Designing a minibinder against an OGFr domain protein

The target is an opioid growth factor receptor (OGFr) conserved domain-containing protein from Alphaproteobacteria: MDSRSGVSGQGRVGRTLTLERDHEYIQWLFPNQRPSRYNPSAPTLDTRALEEIKSSPAAMQNFSADVDLLRAFYSRNSHWLRPHDHNHLRITRIIEAVGLIMGADVAEEFHDFIRSRDMQAGSIIPANTTFQWEKKLNHIKALEGAASD

The starting binder has 79 residues: QRKEAYALLEKFLGISDYEELKEMIRKRFRNPEDFRKFTRKLYKKLRGKGASPAEIYVIISNLIRAFLLDNDDNIINII

Predicted complex (target, then binder):
Amino acid sequence: MDSRSGVSGQGRVGRTLTLERDHEYIQWLFPNQRPSRYNPSAPTLDTRALEEIKSSPAAMQNFSADVDLLRAFYSRNSHWLRPHDHNHLRITRIIEAVGLIMGADVAEEFHDFIRSRDMQAGSIIPANTTFQWEKKLNHIKALEGAASD
Amino acid sequence: QRKEAYALLEKFLGISDYEELKEMIRKRFRNPEDFRKFTRKLYKKLRGKGASPAEIYVIISNLIRAFLLDNDDNIINII
Repeated sequence: MDSRSGVSGQGRVGRTLTLERDHEYIQWLFPNQRPSRYNPSAPTLDTRALEEIKSSPAAMQNFSADVDLLRAFYSRNSHWLRPHDHNHLRITRIIEAVGLIMGADVAEEFHDFIRSRDMQAGSIIPANTTFQWEKKLNHIKALEGAASD
Repeated sequence: QRKEAYALLEKFLGISDYEELKEMIRKRFRNPEDFRKFTRKLYKKLRGKGASPAEIYVIISNLIRAFLLDNDDNIINII
């Protein structure tokens, strides 16, 4: 029983709906290499920015916590396990950001978690969507292979 | 690392602990749409103060988590 709630649940409905439908917080938490159309001021991961984040223990700890938050969200909820859901695009972005910041192995772990949830639900998510996730993961793996070689 | 995050919040926002962060967020997000405007303005301010990409990420990530967790658990119930 959550006794920490000092605010009635009804007072949060408007903020929850706005955040659910607003992709901007995802863009702040999971930056990528392209400027956001909806948030052109959001940081992008050019080479310098990526290196600075990866070399900062505080930034890496915060990024890991943000990944854990989204993993917990997709673990505790099933509304996104349907043929069409805006979370499918968010997952693509998370896979890319995790791959760039934490590496391909960690991105694959997140992807495999998402796919295991879909398989447990009866493989509901369309192949076109899962193909986009796999394409992004393979792109990250290719980038690491080229850098290592 | 927690100490580094708090130091950055204090340096750039004058916030010394997590409860102060939650209070600041509450004041700034009276209207749900104010979050976007606040975050955009904050990003520009931090860049103008010379904050690095890593410092900006730490500050903004903490503000977003403070907002989300203050909404009766965590992001799971909001998204």

The site is mostly helical. One stretch of the target presents Asp22, Glu24, Tyr25, Trp28 and Leu29, and another Asn62, Phe63, Asp66 and Leu69. The binder faces them with its third and fourth helices. Every structure here comes from a model, and every effect on binding is computed from those structures rather than measured.

All substitutions are in the binder. Each mutant is built on and compared with the incumbent, the best design so far, which stays unless a replacement is named.

Q: Binder Ala5 grazes target Asn62, and Asn77 grazes target Thr16. What follows from alanine 5 to valine with asparagine 77 to serine?

A: Predicted binding is essentially unchanged. Neither new residue keeps a stable contact, and the old ones probably contributed little.

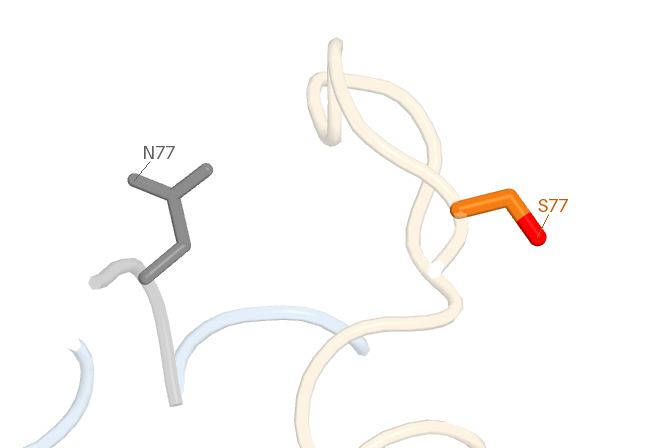
Asparagine 77 to serine is shown with the old binder overlaid on the new pose, old side chain gray and new orange, with no target residue (blue in these close-ups) near enough to draw. Here and below, any dashes link polar atoms that lie close in one sampled model; some don't hold up in repeat predictions, and the text doesn't count them.

Q: Binder Tyr57 lies against target Leu29, Ala59, Asn62 and Phe63, hydrogen-bonding to Asp66 and the Leu29 backbone. Ile76 rests on target Phe73. What about tyrosine 57 to alanine with isoleucine 76 to lysine?

A: The pair is predicted to impair binding. Ala57 only brushes target Asn62, and Lys76 finds no partner. Losing tyrosine's ring and hydroxyl is the likelier cause, though the substitutions are not separated.

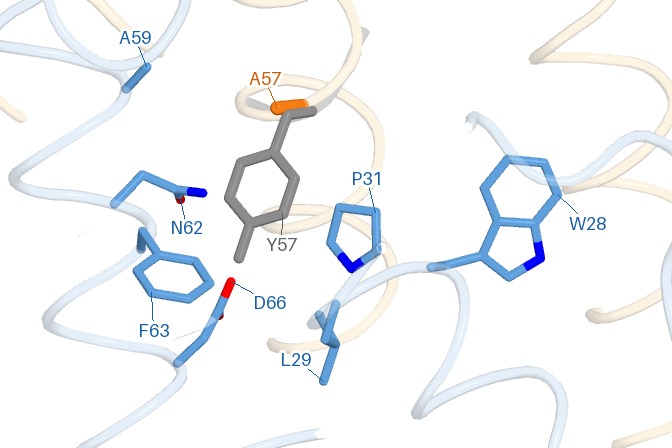
Tyrosine 57 to alanine is shown among target Leu29, Asn62, Phe63 and Asp66.

Q: Binder Phe67 has no lasting contact, while Ile79 touches target Phe73. How does phenylalanine 67 to methionine with isoleucine 79 to valine fare?

A: The prediction stays about level. Met67 reaches target Arg15 and Val79 lets go of Phe73, suggesting that both are minor contacts.

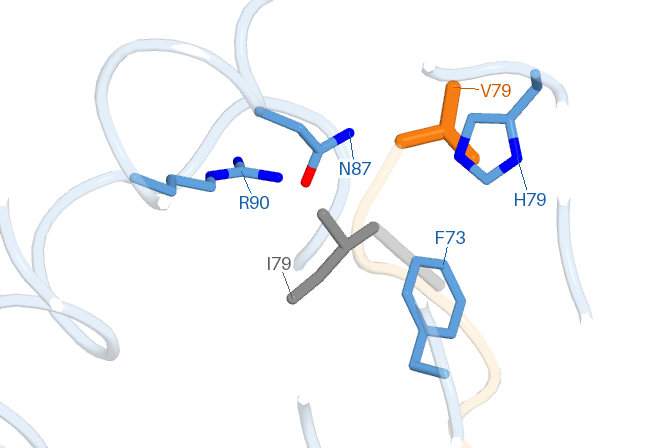
Isoleucine 79 to valine is overlaid near target Phe73 and His79.

Q: Binder Ile60 meets target Trp28, Ser61 touches Asn62 and hydrogen-bonds to Asp66, and Leu68 skims Leu69. What happens with isoleucine 60 to valine, serine 61 to leucine and leucine 68 to methionine?

A: Binding is predicted to be severely impaired. Val60 nearly loses target Trp28, Met68 meets Leu69, and Leu61 presses against Leu29, Asn62, Phe63 and Asp66. The binder moves, and its Tyr57 leaves target Leu29 and Asn62. Leucine may crowd the site while placing nonpolar atoms against a carboxylate.

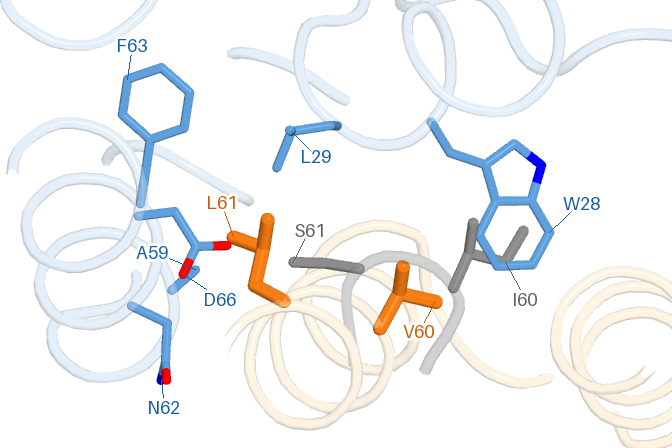
Serine 61 to leucine and isoleucine 60 to valine appear with target Trp28, Asn62 and Asp66.

Q: Binder Ser61 bonds to target Asp66, and binder Asn62 to the target's own Asn62. What do serine 61 to leucine and asparagine 62 to leucine do?

A: This mutant is predicted to impair binding greatly. Both leucines touch the target, but neither side chain can hydrogen-bond, and binder Thr39 slips off target Trp28. This polar patch seems poorly suited to bulky hydrocarbon.

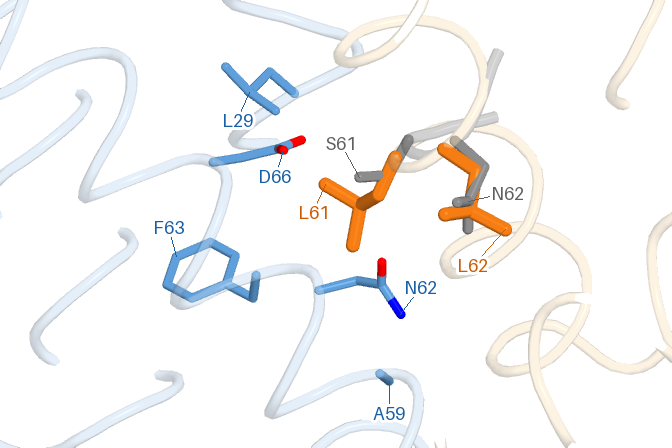
Serine 61 to leucine and asparagine 62 to leucine face target Asn62, Phe63 and Asp66.

Q: Binder Asp73 makes no regular contact, and Ile79 leans on target Phe73. What comes of aspartate 73 to glycine with isoleucine 79 to leucine?

A: Little changes in predicted binding. Gly73 stays unengaged, and Leu79 moves to target Gly11 and Thr16. The binder's tail apparently has several comparable resting places.

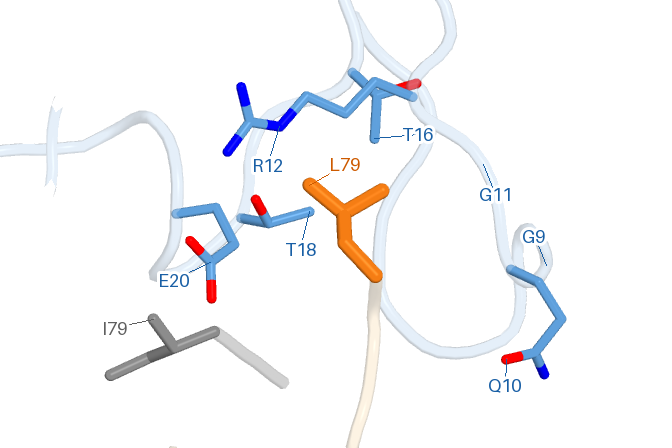
Isoleucine 79 to leucine is overlaid near target Gly11 and Thr16.

Q: Binder Arg36 touches target Glu24 and forms a salt bridge with Asp22, while Val58 sits against target Ala58 and Ala59. What about arginine 36 to leucine with valine 58 to leucine?

A: The mutant and incumbent are predicted to bind about equally. Leu36 lies along target Glu24 and Tyr25, and Leu58 adds Asn62. Binder Ser61 trades its bond to target Asp66 for one to Asn62. New nonpolar contact may offset the lost salt bridge.

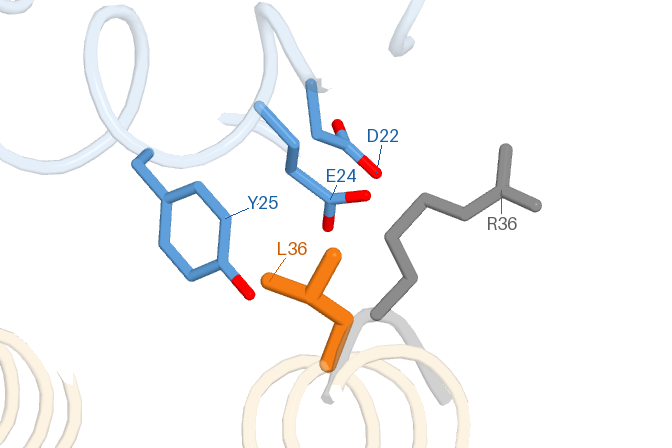
Arginine 36 to leucine is drawn beside target Asp22, Glu24 and Tyr25.

Q: Neither Phe29 nor Asn71, both in binder loops, consistently touches the target. What results from phenylalanine 29 to aspartate with asparagine 71 to aspartate?

A: No appreciable effect is predicted. Both aspartates remain unpaired, which probably explains it, although neighboring binder Asp70 gains a salt bridge with target Arg15.

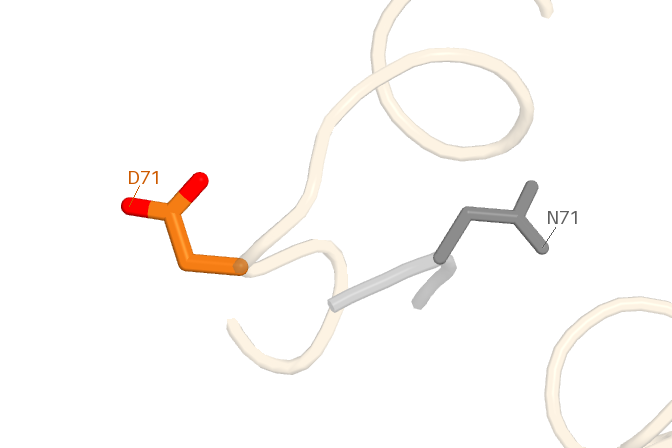
Asparagine 71 to aspartate is overlaid, with no target residue close enough to draw.

Q: Binder Leu68 skims target Leu69, and Asn74 skims target Arg76. How does leucine 68 to tryptophan with asparagine 74 to tyrosine compare?

A: Modelled binding holds steady. Tyr74 is unengaged, while Trp68 spreads across target Tyr25, Leu29, Leu69 and Leu70. There seems to be room for a large ring, but the contacts do not explain why it brings no gain.

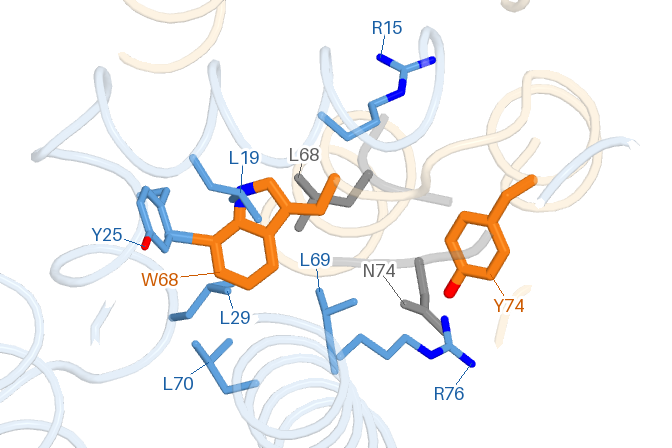
Leucine 68 to tryptophan and asparagine 74 to tyrosine appear with target Tyr25, Leu29, Leu69 and Arg76.

Q: Binder Gln1 touches target Pro57 and Gln61. Arg65 hydrogen-bonds to target Asn62 and forms a salt bridge with Asp66. What follows from glutamine 1 to tyrosine with arginine 65 to histidine?

A: Together they are predicted to impair binding. Tyr1 keeps only target Gln61. His65 hydrogen-bonds to Asp66 but loses Asn62. Shorter and mostly uncharged, histidine probably cannot match arginine here.

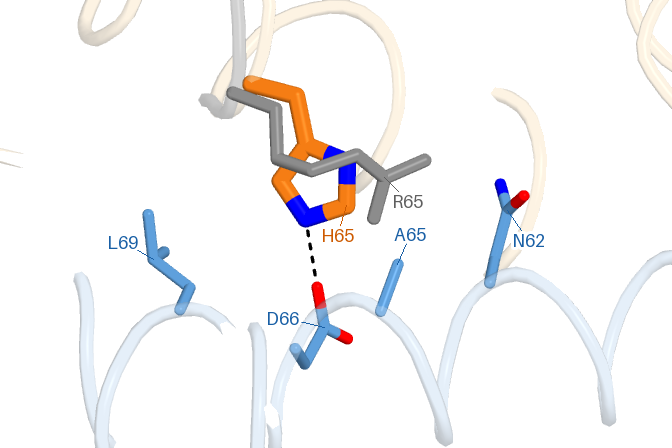
Arginine 65 to histidine is shown with target Asn62 and Asp66.

Q: Binder Tyr57 bridges target Leu29 and Asp66, Ile76 meets Phe73, and Asn77 grazes Thr16. What happens with tyrosine 57 to glycine, isoleucine 76 to tryptophan and asparagine 77 to tyrosine?

A: A large impairment of binding is predicted. Gly57 scarcely reaches target Asn62, Trp76 moves to Glu20, and Tyr77 has no partner. Glycine likely empties the space tyrosine filled and may also loosen the helix.

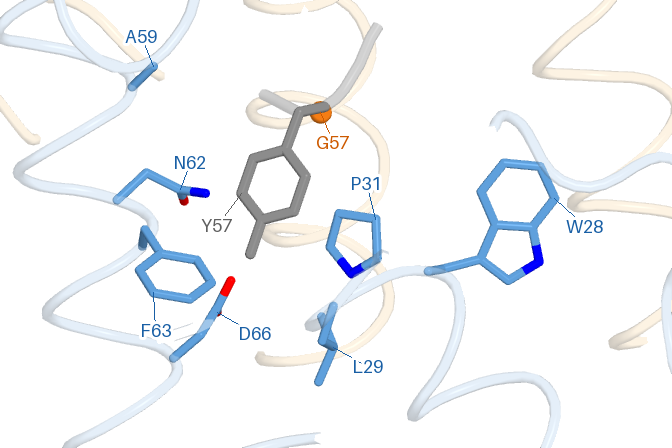
Tyrosine 57 to glycine is shown among target Leu29, Phe63 and Asp66.

Q: Binder Pro32 touches target Thr18, while Ile76 and Ile79 both rest on Phe73. What about proline 32 to tyrosine, isoleucine 76 to aspartate and isoleucine 79 to asparagine?

A: The trio is predicted to improve binding and becomes the incumbent. Tyr32 covers target Thr18 and Asp22, Asp76 hydrogen-bonds to the backbone of target Ser78 and His79, and Asn79 is free. The binder resettles, bringing its Asp73 and Ile75 to target Thr16. Either the added ring or the rearranged tail could be responsible.

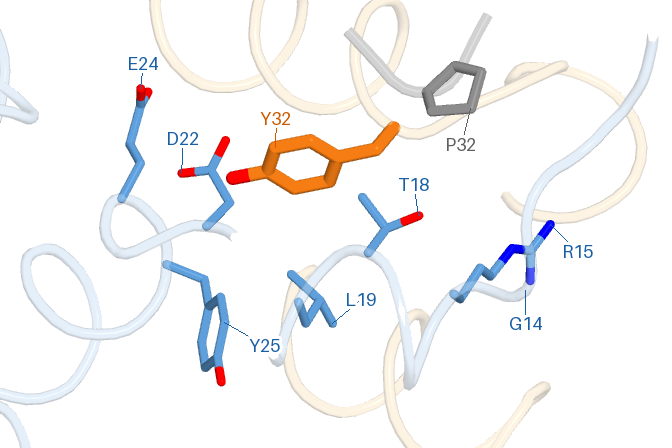
Proline 32 to tyrosine is drawn near target Thr18, Asp22 and Tyr25.

Q: In this incumbent, Ala5 grazes target Asn62, Arg40 forms a salt bridge with Glu24, and Ser61 bonds to Asp66. What do alanine 5 to glycine, arginine 40 to alanine and serine 61 to valine do?

A: They are predicted to impair binding sharply. Gly5 and Ala40 make no firm contact, and Val61 touches target Leu29 and Asn62 without bonding to Asp66. As with leucine, a larger nonpolar residue at 61 is suspect, though the lost salt bridge may share the blame.

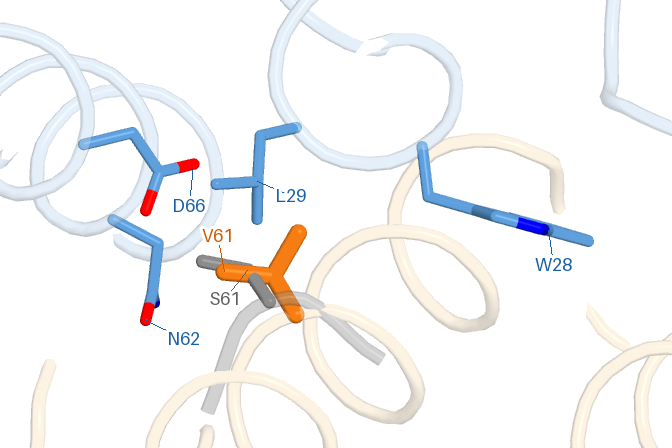
Serine 61 to valine is shown with target Leu29, Asn62 and Asp66.

Q: Binder Ala5 lies at the edge of target Asn62, and Tyr57 still engages Leu29, Asn62, Phe63 and Asp66. How does alanine 5 to glutamate with tyrosine 57 to glutamine fare?

A: The prediction is for impaired binding. Glu5 gains a hydrogen bond to target Asn62, but Gln57 touches only Ile53. Polarity alone does not appear to replace tyrosine's ring and reach.

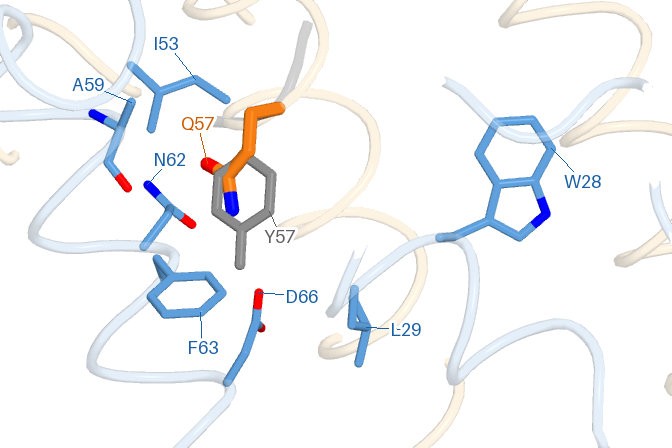
Tyrosine 57 to glutamine appears with target Leu29, Ile53, Phe63 and Asp66.

Q: Binder Tyr32 covers target Thr18 and Asp22, Arg40 pairs with Glu24, and Arg65 engages Asn62, Ala65 and Asp66. What comes of tyrosine 32 to arginine, arginine 40 to lysine and arginine 65 to glutamine?

A: This combination is predicted to impair binding. Arg32 keeps only target Thr18, Lys40 preserves the salt bridge, and Gln65 retains just a hydrogen bond to Asp66. The lost charge at 65 is a plausible cause, as is the missing ring at 32.

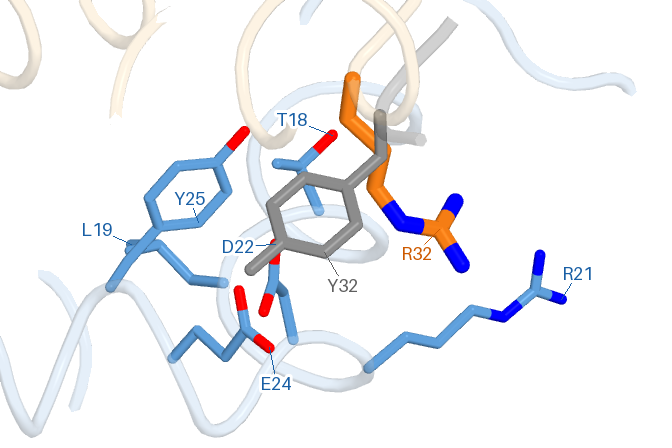
Tyrosine 32 to arginine is drawn near target Thr18, Asp22 and Glu24.

Q: Binder Ile60 rests on target Trp28, and Arg65 spans Asn62 and Asp66. What about isoleucine 60 to tryptophan with arginine 65 to threonine?

A: Binding is predicted to suffer. Trp60 still meets target Trp28, but Thr65 only brushes Leu29, Asp66 and Leu69. Threonine probably lacks the length and charge needed, though tryptophan's bulk could contribute.

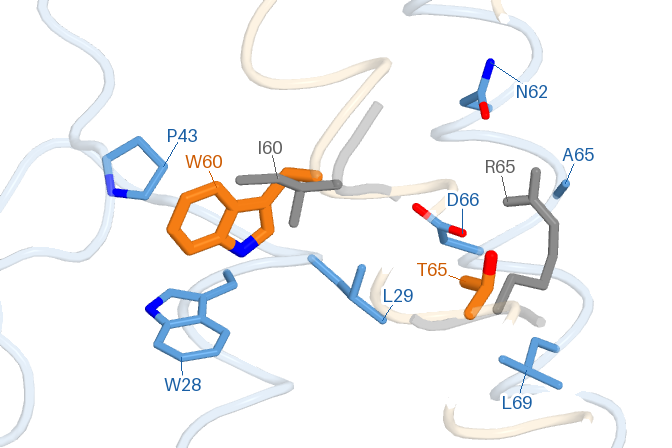
Arginine 65 to threonine and isoleucine 60 to tryptophan appear with target Trp28, Asn62 and Asp66.

Q: Binder Arg36 now forms a salt bridge with target Glu24, and Thr39 touches Trp28. What follows from arginine 36 to methionine with threonine 39 to valine?

A: These substitutions are predicted to improve binding, and the mutant becomes the incumbent. Met36 lies across target Glu24, Tyr25 and Trp28, while Val39 keeps Trp28. Binder Tyr32 leaves target Thr18 and gains hydrogen bonds to the backbone of Glu24 and Tyr25. Nonpolar side chains plausibly suit these target rings, with binder Arg40 still pairing with Glu24. The earlier mutant with Leu36 was level, so removing arginine may not be enough.

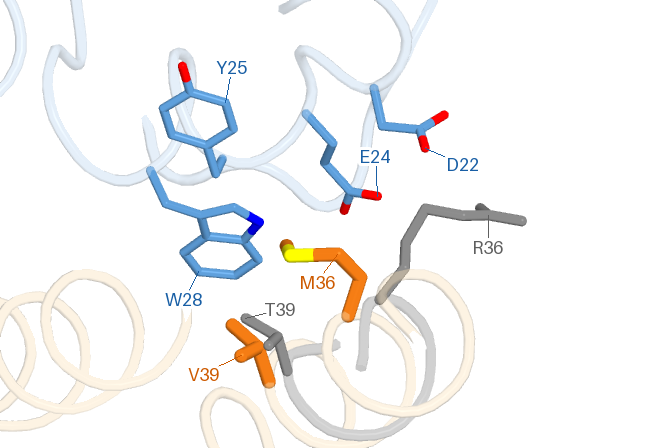
Arginine 36 to methionine and threonine 39 to valine face target Glu24, Tyr25 and Trp28.

This incumbent is the best design overall, with a confidently modelled interface and better predicted binding than the start. It carries forward Tyr32, Met36, Val39, Asp76 and Asn79: QRKEAYALLEKFLGISDYEELKEMIRKRFRNYEDFMKFVRKLYKKLRGKGASPAEIYVIISNLIRAFLLDNDDNIDNIN

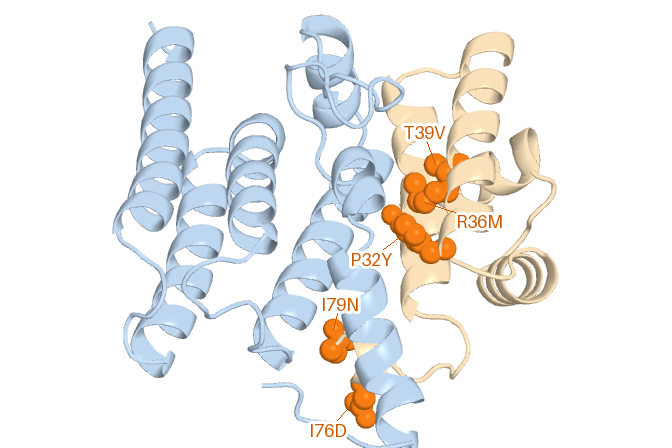
The final complex shows the target in pale blue and the binder in pale orange, with side chains that differ from the start as orange spheres.

The predictions favor a fourth helix with tyrosine at 57 to reach target Leu29, Phe63 and Asp66, a small polar serine at 61, and a long, positive arginine at 65 for target Asn62 and Asp66. They disfavor shorter residues at 57 or 65 and larger nonpolar ones at 61. Every mutant at these positions is predicted to impair binding, although each also carries other substitutions.

Around target Tyr25 and Trp28, the predictions favor nonpolar cover from binder Met36, Val39, Ile60 and Ile64, flanked by Tyr32 bonding to the target backbone and a positive residue at 40 for target Glu24. The binder's tail appears more tolerant, and extra contacts alone, such as those of Trp68, need not improve predicted binding.